# Side-chain edits to a minibinder against the terminase subunit Nu1

The starting design was a 67-residue minibinder with two strands followed by two helices. It was modelled against a largely helical surface of the Nu1 subunit of terminase, a phage DNA packaging protein from Succinivibrionaceae.

Target sequence, possibly a single domain: MSDYFSDGVSRRAFARDIGVDEKTVRNLISKGILTTDSNQQISLSQGRKAYNTYKKKQEQASEKIEKISKKVCADLNGKNSQDFKKLLTSWLEGIDSNPGQVLNSAKAYLTALQVQEQKMKVDEMEKRLIPVERINRDAEEAGSLIRSKLITIPSRVATICEGRTARDIEEIIDTEINKALEELQKLFV

Starting binder: MLERYLKETRDEDGEVVYVFDYRKFFRRLLEAARQAKEDLRRLRESGELTPEKAVAVVSAIFAYMFN

Backbone model:
């Protein structure tokens, strides 16, 4: 007789049980986090336990990266702008320590950076007591255009680079950087 | 934060207003972009370019520019 889970359910049924789409379940199977039996079914009990453990590890990795990112951002705020190379080296060394979990946390960080940038702008303006109406209309328009053109690049890069070769990664990022530079130059000519 | 790229000036009535410093913004962005491209190339040529490191390079540009 073939091996079967006594509490086995389909991928679709399991996805409904834990509140995710079926693509997420297929990804978890391909990563080896979830296992299937001979009928391609997932144990409800074993699957729930594996998923909850996986989520907990992802949350811990995200919290660690967020803490590191806040520290780096605080160190750079208003400080030596000539130290970009040191910043990059420090971040690359941090990723070498936790490569497997850092990619997912870095993607979440890039998305949160977009949200945090907007929040930090408001908080800093209020703390510095600059009335919004004192910002020139052209400067406000430039800020809106820069944000709309650029703020999605980090999250797009995080998504696109997953599973790509090093050559593809370099080409994609080079293209995105050049495109952003060209678009910004047009704003100022 | 875009605030670092604001500079103080005065309008027609002598009131303080803040305008966008395009020269400062472009100088920083070009500096970061050139270094990032060079580091990506070096990582690829040495066989060390991973998705994680590529994300770090892009993230560092935006942390440098906006934080």
């Amino acid at each position: 007789m073939s091996d079967y889970f006594s509490d086995g359910v389909s991928r679709r049924a399991f996805a409904r049980d834990i509140g995710v789409d079926e693509k997420t379940v297929r990804n978890l199977i391909s990563k080896g986090i979830l296992t299937t039996d001979s009928n391609q079914q997932i144990s409800l009990s074993q699957g729930r336990k594996a998923y909850n453990t996986y989520k907990k590890k992802q949350e811990q990795a995200s919290e660690k990266i967020e803490k590191i990112s806040k520290k780096v951002c605080a160190d750079l705020n208003g400080k030596n702008s000539q130290d970009f190379k040191k910043l990059l080296t420090s971040w690359l060394e941090g990723i070498d320590s936790n490569p497997g979990q850092v990619l997912n946390s870095a993607k979440a960080y890039l998305t949160a950076l977009q949200v945090q940038e907007q929040k930090m702008k408001v908080d800093e303006m209020e703390k510095r007591l600059i009335p919004v109406e004192r910002i020139n209309r052209d400067a406000e328009e430039a800020g809106s255009l820069i944000r709309s053109k650029l703020i999605t690049i980090p999250s797009r890069v995080a998504t696109i680079c997953e599973g790509r070769t090093a050559r593809d990664i370099e080409e994609i990022i080079d293209t995105e950087i050049n495109k952003a530079l060209e678009e910004l130059q047009k704003l100022f000519v | 934060m875009l605030e670092r790229y604001l500079k103080e000036t005065r309008d027609e009535d002598g009131e303080v207003v803040y305008v966008f410093d395009y020269r400062k913004f472009f100088r920083r962005l070009l500096e970061a972009a050139r270094q990032a491209k060079e580091d990506l190339r070096r990582l690829r040529e040495s066989g060390e370019l991973t998705p994680e490191k590529a994300v770090a390079v892009v993230s560092a540009i935006f942390a440098y520019m906006f934080n």

All structures and binding outcomes here were estimated by computation, and none was measured.

The binder's second strand formed backbone hydrogen bonds with target Arg134 and Asn136. Its first helix covered target Ile146, Leu181, Leu184 and Phe188 and made salt bridges to Glu170 and Asp174. Its second helix lay against hydrophobic target residues including Leu150, Val157 and Ile173.

## The connecting loop and the hydrophobic face

Trial 1 combined p.Val19Tyr and p.Leu49Ile. Binder Val19 had touched target Asn136, while Leu49, between the helices, rested on target Ala166, Ile169 and Glu170. With both applied, binding was predicted to weaken sharply, and the start remained the baseline, the best design so far. No reliable pose emerged. Tyrosine's bulk or isoleucine's branching near the backbone may have fitted poorly.

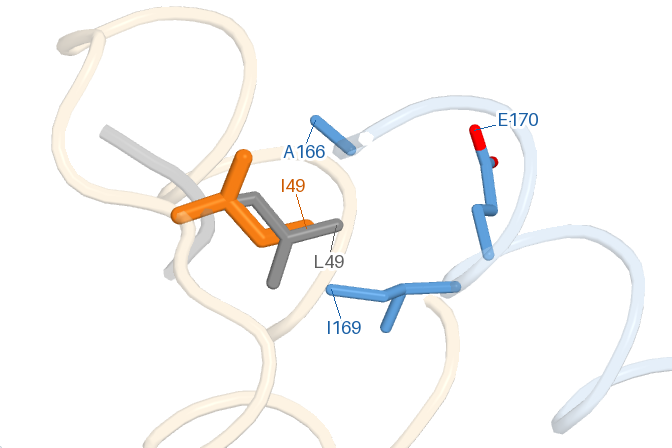
The p.Leu49Ile edit on the earlier pose, with the old side chain gray, the new one orange, and target Ala166, Ile169 and Glu170 blue. Each close-up shows one of several predicted models, with close polar atoms joined by dashes; some don't hold up in repeat predictions, and the text doesn't count them.

Trial 2 paired p.Phe26Trp with p.Phe62Ile. Binder Phe26 had contacted target Leu184, Gln185 and Phe188, and Phe62 had met target Leu113, Leu150, Ile153 and Pro154. The variant's predicted affinity increased, and it became the baseline. Trp26 kept the old partners and added target Leu181, whereas Ile62 retained only Leu150. The larger indole plausibly covered the hydrophobic patch better, although neither edit was tested alone.

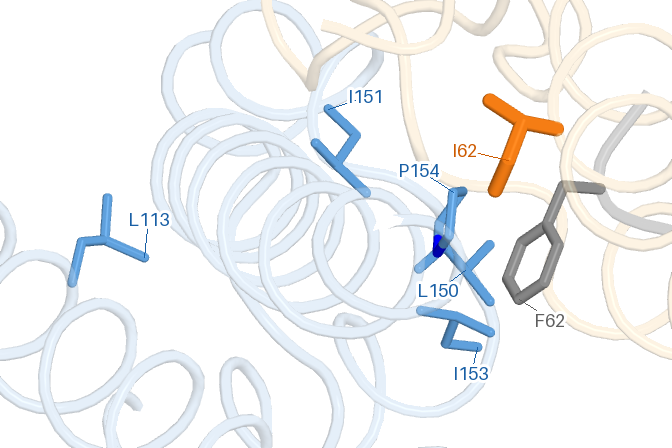
The p.Phe62Ile edit beside target Leu113, Leu150, Ile153 and Pro154.

Trial 3 introduced p.Leu2Ile and p.Leu6Phe. In the baseline, binder Leu2 touched target Ile146 and Leu6 grazed target Ala139. The mutant's predicted binding was roughly preserved, and the edits were not kept. In a shifted pose, Ile2 also reached target Met120 and Phe6 settled against Ala139. Contacts elsewhere came and went, perhaps cancelling any benefit.

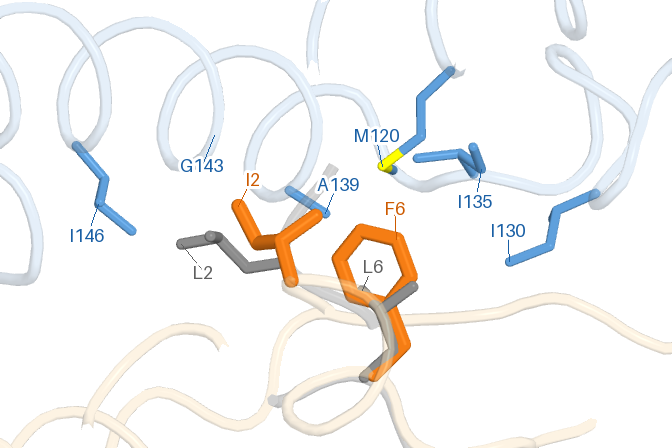
The p.Leu2Ile and p.Leu6Phe edits on the new pose, near target Met120, Ala139 and Ile146.

Trial 4 made the single edit p.Phe25Ile, replacing a first-helix ring that lay against target Ile146 and Phe188. The predicted affinity trailed that of the baseline, which stood. Ile25 only brushed Ile146, the pose moved, and binder Phe20 lost Ile146. Hydrophobicity alone seemed insufficient without the ring's reach.

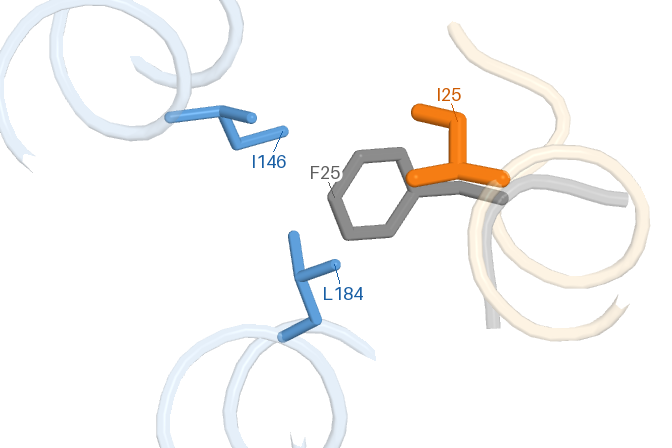
The p.Phe25Ile edit on the new pose, with target Ile146 and Leu184.

## Along the two helices

Trial 5 placed p.Pro51Ala and p.Ala54Leu in the second helix. Binder Pro51 had touched target Cys161 and Ile169, and Ala54 had touched target Ile173. For predicted binding, the pair was very harmful and was dropped. The variant could not be placed with confidence. Leucine may have crowded a space suited to alanine, or losing proline may have altered the start of the helix.

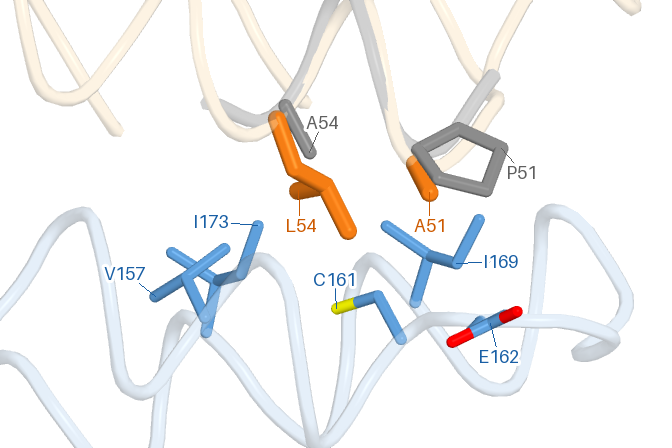
The p.Pro51Ala and p.Ala54Leu edits on the earlier pose, near target Cys161, Ile169 and Ile173.

Trial 6 combined p.Tyr22Asn and p.Val55Trp. Binder Tyr22 had leaned on target Phe188, and Val55 on target Val157 and Ala158. The computed verdict was an impaired binder, so the baseline stayed. The pose was uncertain, leaving both lost aromatic packing and tryptophan's bulk as possible causes.

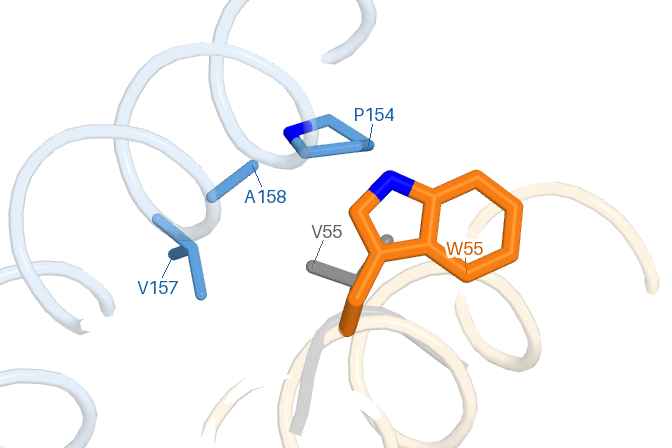
The p.Val55Trp edit on the earlier pose, beside target Pro154, Val157 and Ala158.

Trial 7 made p.Leu29Glu and p.Arg41Lys in the first helix. Binder Leu29 had contacted target Leu181, while Arg41 just reached target Glu170. When these were applied, binding was expected to weaken greatly, and both were discarded. No dependable pose was found. A carboxylate facing hydrophobic surface seemed a likelier cause than the exchange of one positive residue for another.

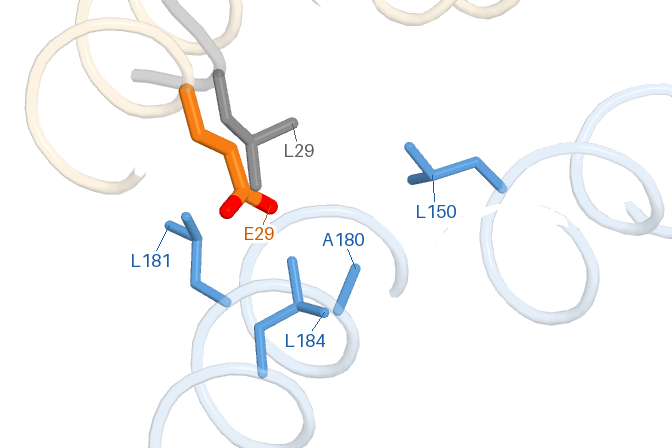
The p.Leu29Glu edit among target Leu150, Ala180, Leu181 and Leu184.

Trial 8 joined p.Arg44Val to p.Ala54Pro. Binder Arg44 had lain along target Ala166, Arg167 and Glu170, forming a salt bridge with the last, and Ala54 had met target Ile173. The variant's predicted affinity fell far below the baseline, and it was set aside. Its placement was unresolved. Valine cannot form a salt bridge, and proline can distort a helix, so either could have contributed.

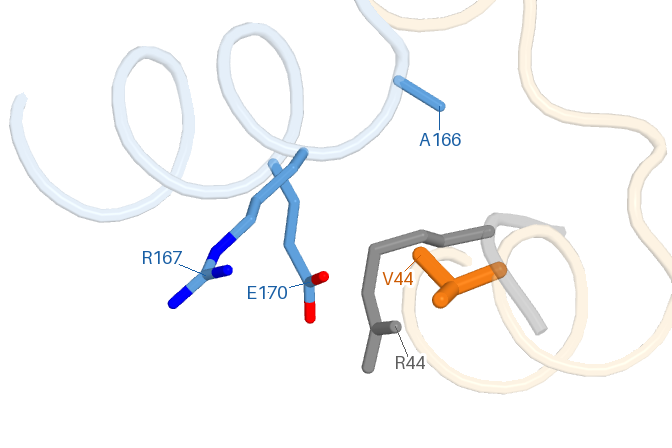
The p.Arg44Val edit on the earlier pose, with target Ala166, Arg167 and Glu170.

Trial 9 tested p.Ala33Met, at a first-helix position that skimmed target Ile177 and Leu181. The mutant's modelled binding was diminished, and alanine stayed. Met33 packed against both residues, but the pose shifted and binder Leu30 lost Leu181. Despite other new contacts, the longer side chain may have pushed the helix out of a better fit.

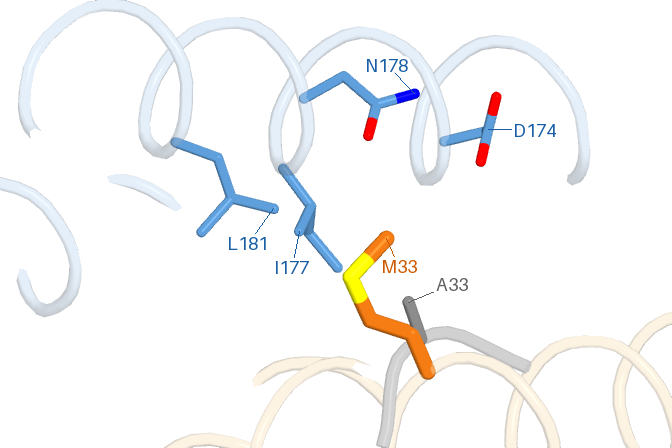
The p.Ala33Met edit on the new pose, near target Asp174, Ile177, Asn178 and Leu181.

Trial 10 combined p.Tyr18Phe and p.Leu40Glu. Binder Tyr18 had lightly touched target Asn136, while Leu40 sat against target Ile173. The affinity predicted for the pair trailed the baseline by a wide margin, and neither was retained. There was no trustworthy pose to inspect. Glutamate probably suited neither Ile173 nor the target's acidic Glu170 and Asp174, though the lost tyrosine hydroxyl could also have mattered.

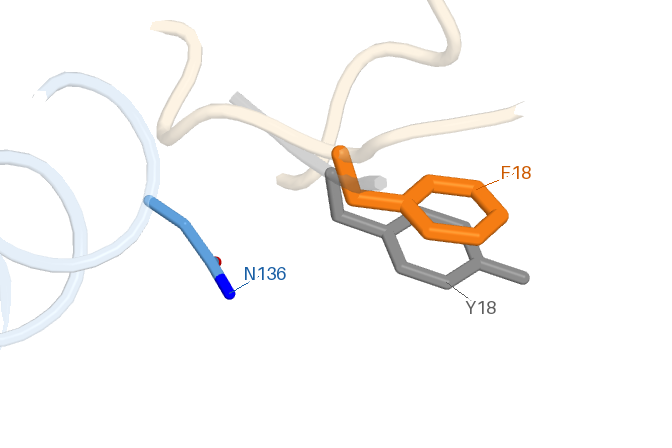
The p.Tyr18Phe edit on the earlier pose, beside target Asn136.

Trial 11 paired p.Leu2Ala with p.Arg44Tyr. Binder Leu2 had contacted target Ile146, and Arg44 had bridged to target Glu170 while touching Ala166 and Arg167. For modelled binding, the pair was very harmful, and the baseline held. The pose was undetermined. Both replacements of Arg44 had removed its charge, suggesting that the salt bridge mattered, but each had come with another edit.

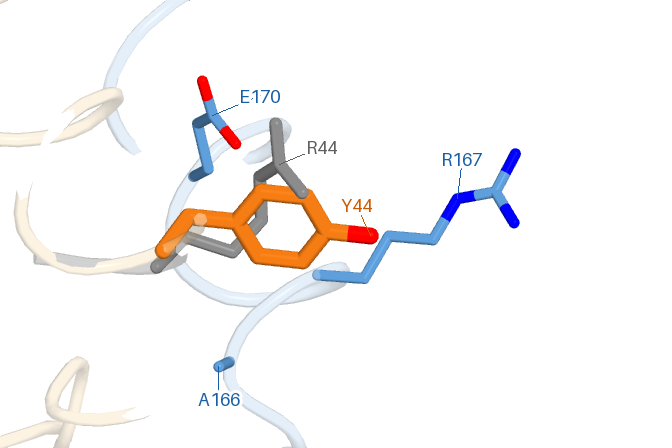
The p.Arg44Tyr edit on the earlier pose, with target Ala166, Arg167 and Glu170.

## The second helix and the surface around target Leu150

Trial 12 tested p.Val55Met, where the binder's valine had touched target Val157 and Ala158. The predicted verdict was a roughly equivalent binder, so valine remained. In a shifted pose, Met55 met target Leu103 and Pro154 instead. Its flexible chain apparently traded one hydrophobic patch for another, which a rigid tryptophan might not have managed.

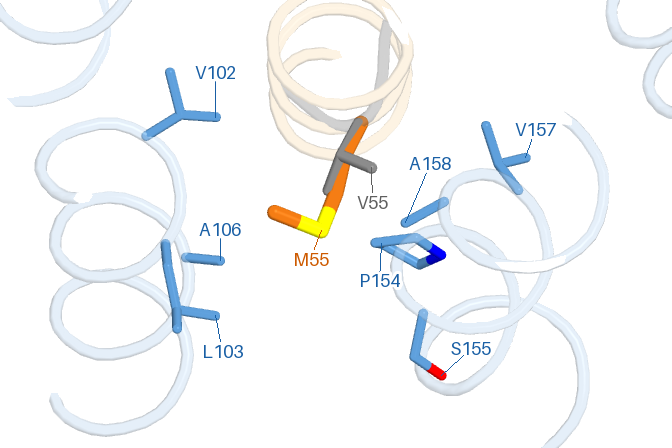
The p.Val55Met edit on the new pose, near target Leu103, Pro154, Val157 and Ala158.

Trial 13 combined p.Ile61Met and p.Phe66Leu. Binder Ile61 had rested on target Ile177, and Phe66 had grazed target Leu150. With both applied, binding was predicted to strengthen, and the variant became the baseline. Met61 kept Ile177, while Leu66 lightly touched target Glu117, Arg147, Leu150 and Ile151. Binder Val16 also gained a backbone hydrogen bond to target Arg134. The new side chains may have let the helix settle better, but their contributions could not be separated.

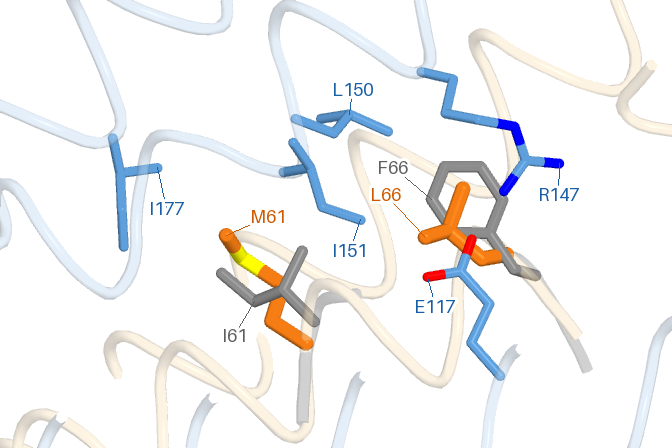
The p.Ile61Met and p.Phe66Leu edits on the new pose, with target Glu117, Arg147, Leu150, Ile151 and Ile177.

Trial 14 made p.Met65Val, at a binder position in marginal contact with target Leu150. The variant's computed affinity increased, and the edit was carried forward. Val65 still only brushed Leu150, but neighbouring Leu66 now packed against it. A shorter side chain perhaps made room, although binder Phe25 and Val58 lost contacts, so packing explained the gain only partly.

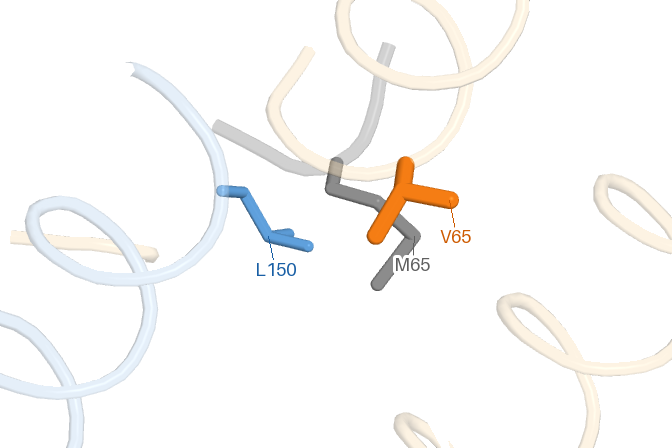
The p.Met65Val edit beside target Leu150.

## The second strand and the start of the first helix

Trial 15 introduced p.Tyr18Asp and p.Trp26Leu. In this baseline, binder Tyr18 lay against target Ile130 and Arg134, with backbone hydrogen bonds to Arg134 and Asn136. Binder Trp26 covered target Leu181, Leu184, Gln185 and Phe188. The mutant's predicted binding was greatly diminished, and it was rejected. Asp18 merely grazed target Ala139, Leu26 kept only Gln185, and binder Glu15 lost its salt bridge to Arg134. Removing both aromatic side chains probably loosened the strand and the helix together.

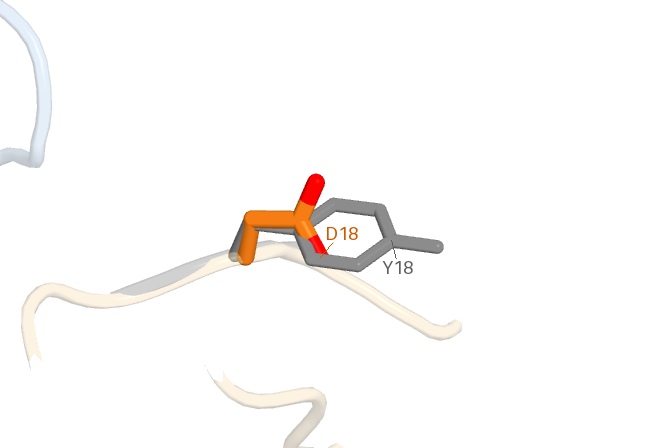
The p.Tyr18Asp edit on the new pose, with no target residue near enough to draw.

Trial 16 paired p.Val17Trp with p.Val65Tyr. Binder Val17 had skimmed target Arg134, as Val65 had target Leu150. The predicted affinity trailed far behind the baseline, which was kept. Trp17 packed against Arg134, but Tyr65 found no stable partner. The pose moved, binder Leu66 lost Leu150, and binder Tyr22 lost target Ala142 and Leu187. This fitted a preference for a compact residue at position 65, without excluding harm from Trp17.

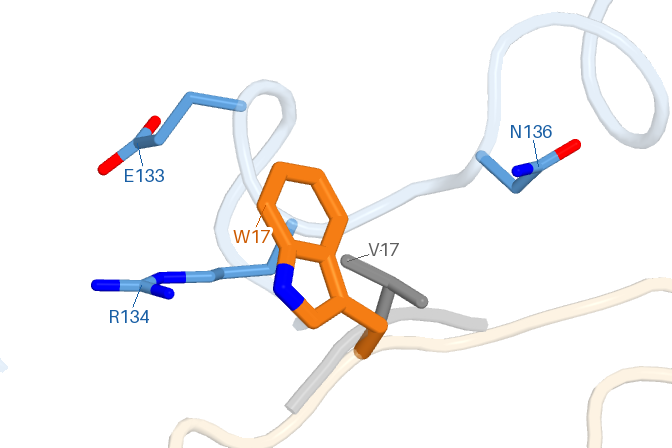
The p.Val17Trp edit near target Glu133, Arg134 and Asn136.

Trial 17 tested p.Arg23Trp, at a first-helix position with no persistent target contact. The computed verdict was an about equivalent binder, and arginine stayed. Trp23 likewise had no lasting partner, while nearby binder aromatics rearranged their contacts around target Phe188. The position probably contributed little directly.

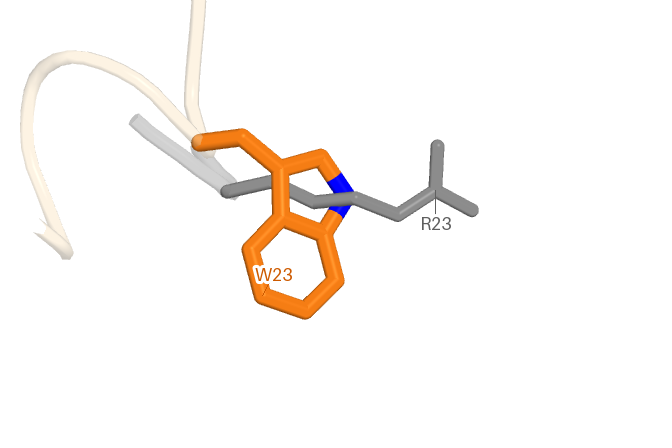
The p.Arg23Trp edit, with no target residue near enough to draw.

## The interface as a whole

The best design came from trial 14 and carried p.Phe26Trp, p.Ile61Met, p.Phe62Ile, p.Met65Val and p.Phe66Leu. Its predicted binding ranked far above that of the start, and its interface was modelled with confidence.

Final binder: MLERYLKETRDEDGEVVYVFDYRKFWRRLLEAARQAKEDLRRLRESGELTPEKAVAVVSAMIAYVLN

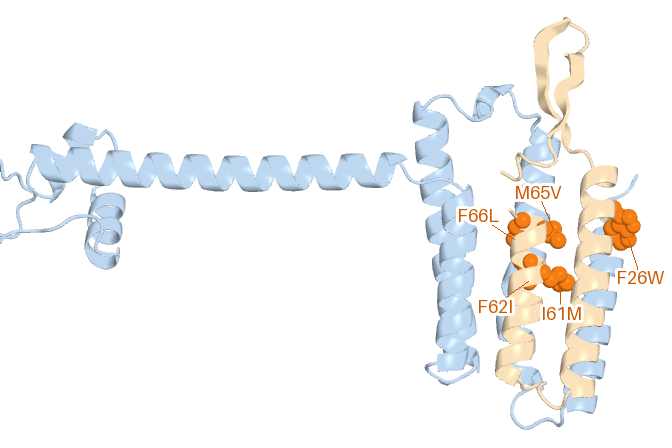
The final complex, with the target pale blue, the binder pale orange, and side chains that differ from the start as orange spheres.

The predictions favored large aromatics against the target's Ile146 and its Leu181 to Phe188 patch. The evidence was clearest for binder Phe25, while support for Tyr22 and Trp26 came from paired edits. On the second helix they favored Met61, Ile62, a compact Val65 and Leu66, facing target Ile177 and Leu150. Binder position 55 accepted valine or methionine.

The favored designs also kept binder Tyr18 on the strand beside target Arg134, and positive Lys37 and Arg44 opposite target Asp174 and Glu170, though Lys37 was never varied. They retained hydrophobic Leu29, Leu40 and Leu49, along with Pro51 and a small Ala54.

Single edits argued against isoleucine at binder position 25 and methionine at 33. Paired edits, less conclusively, argued against acids at 18, 29 or 40, loss of the charge at 44, leucine or proline at 54, and bulky rings at 55 or 65.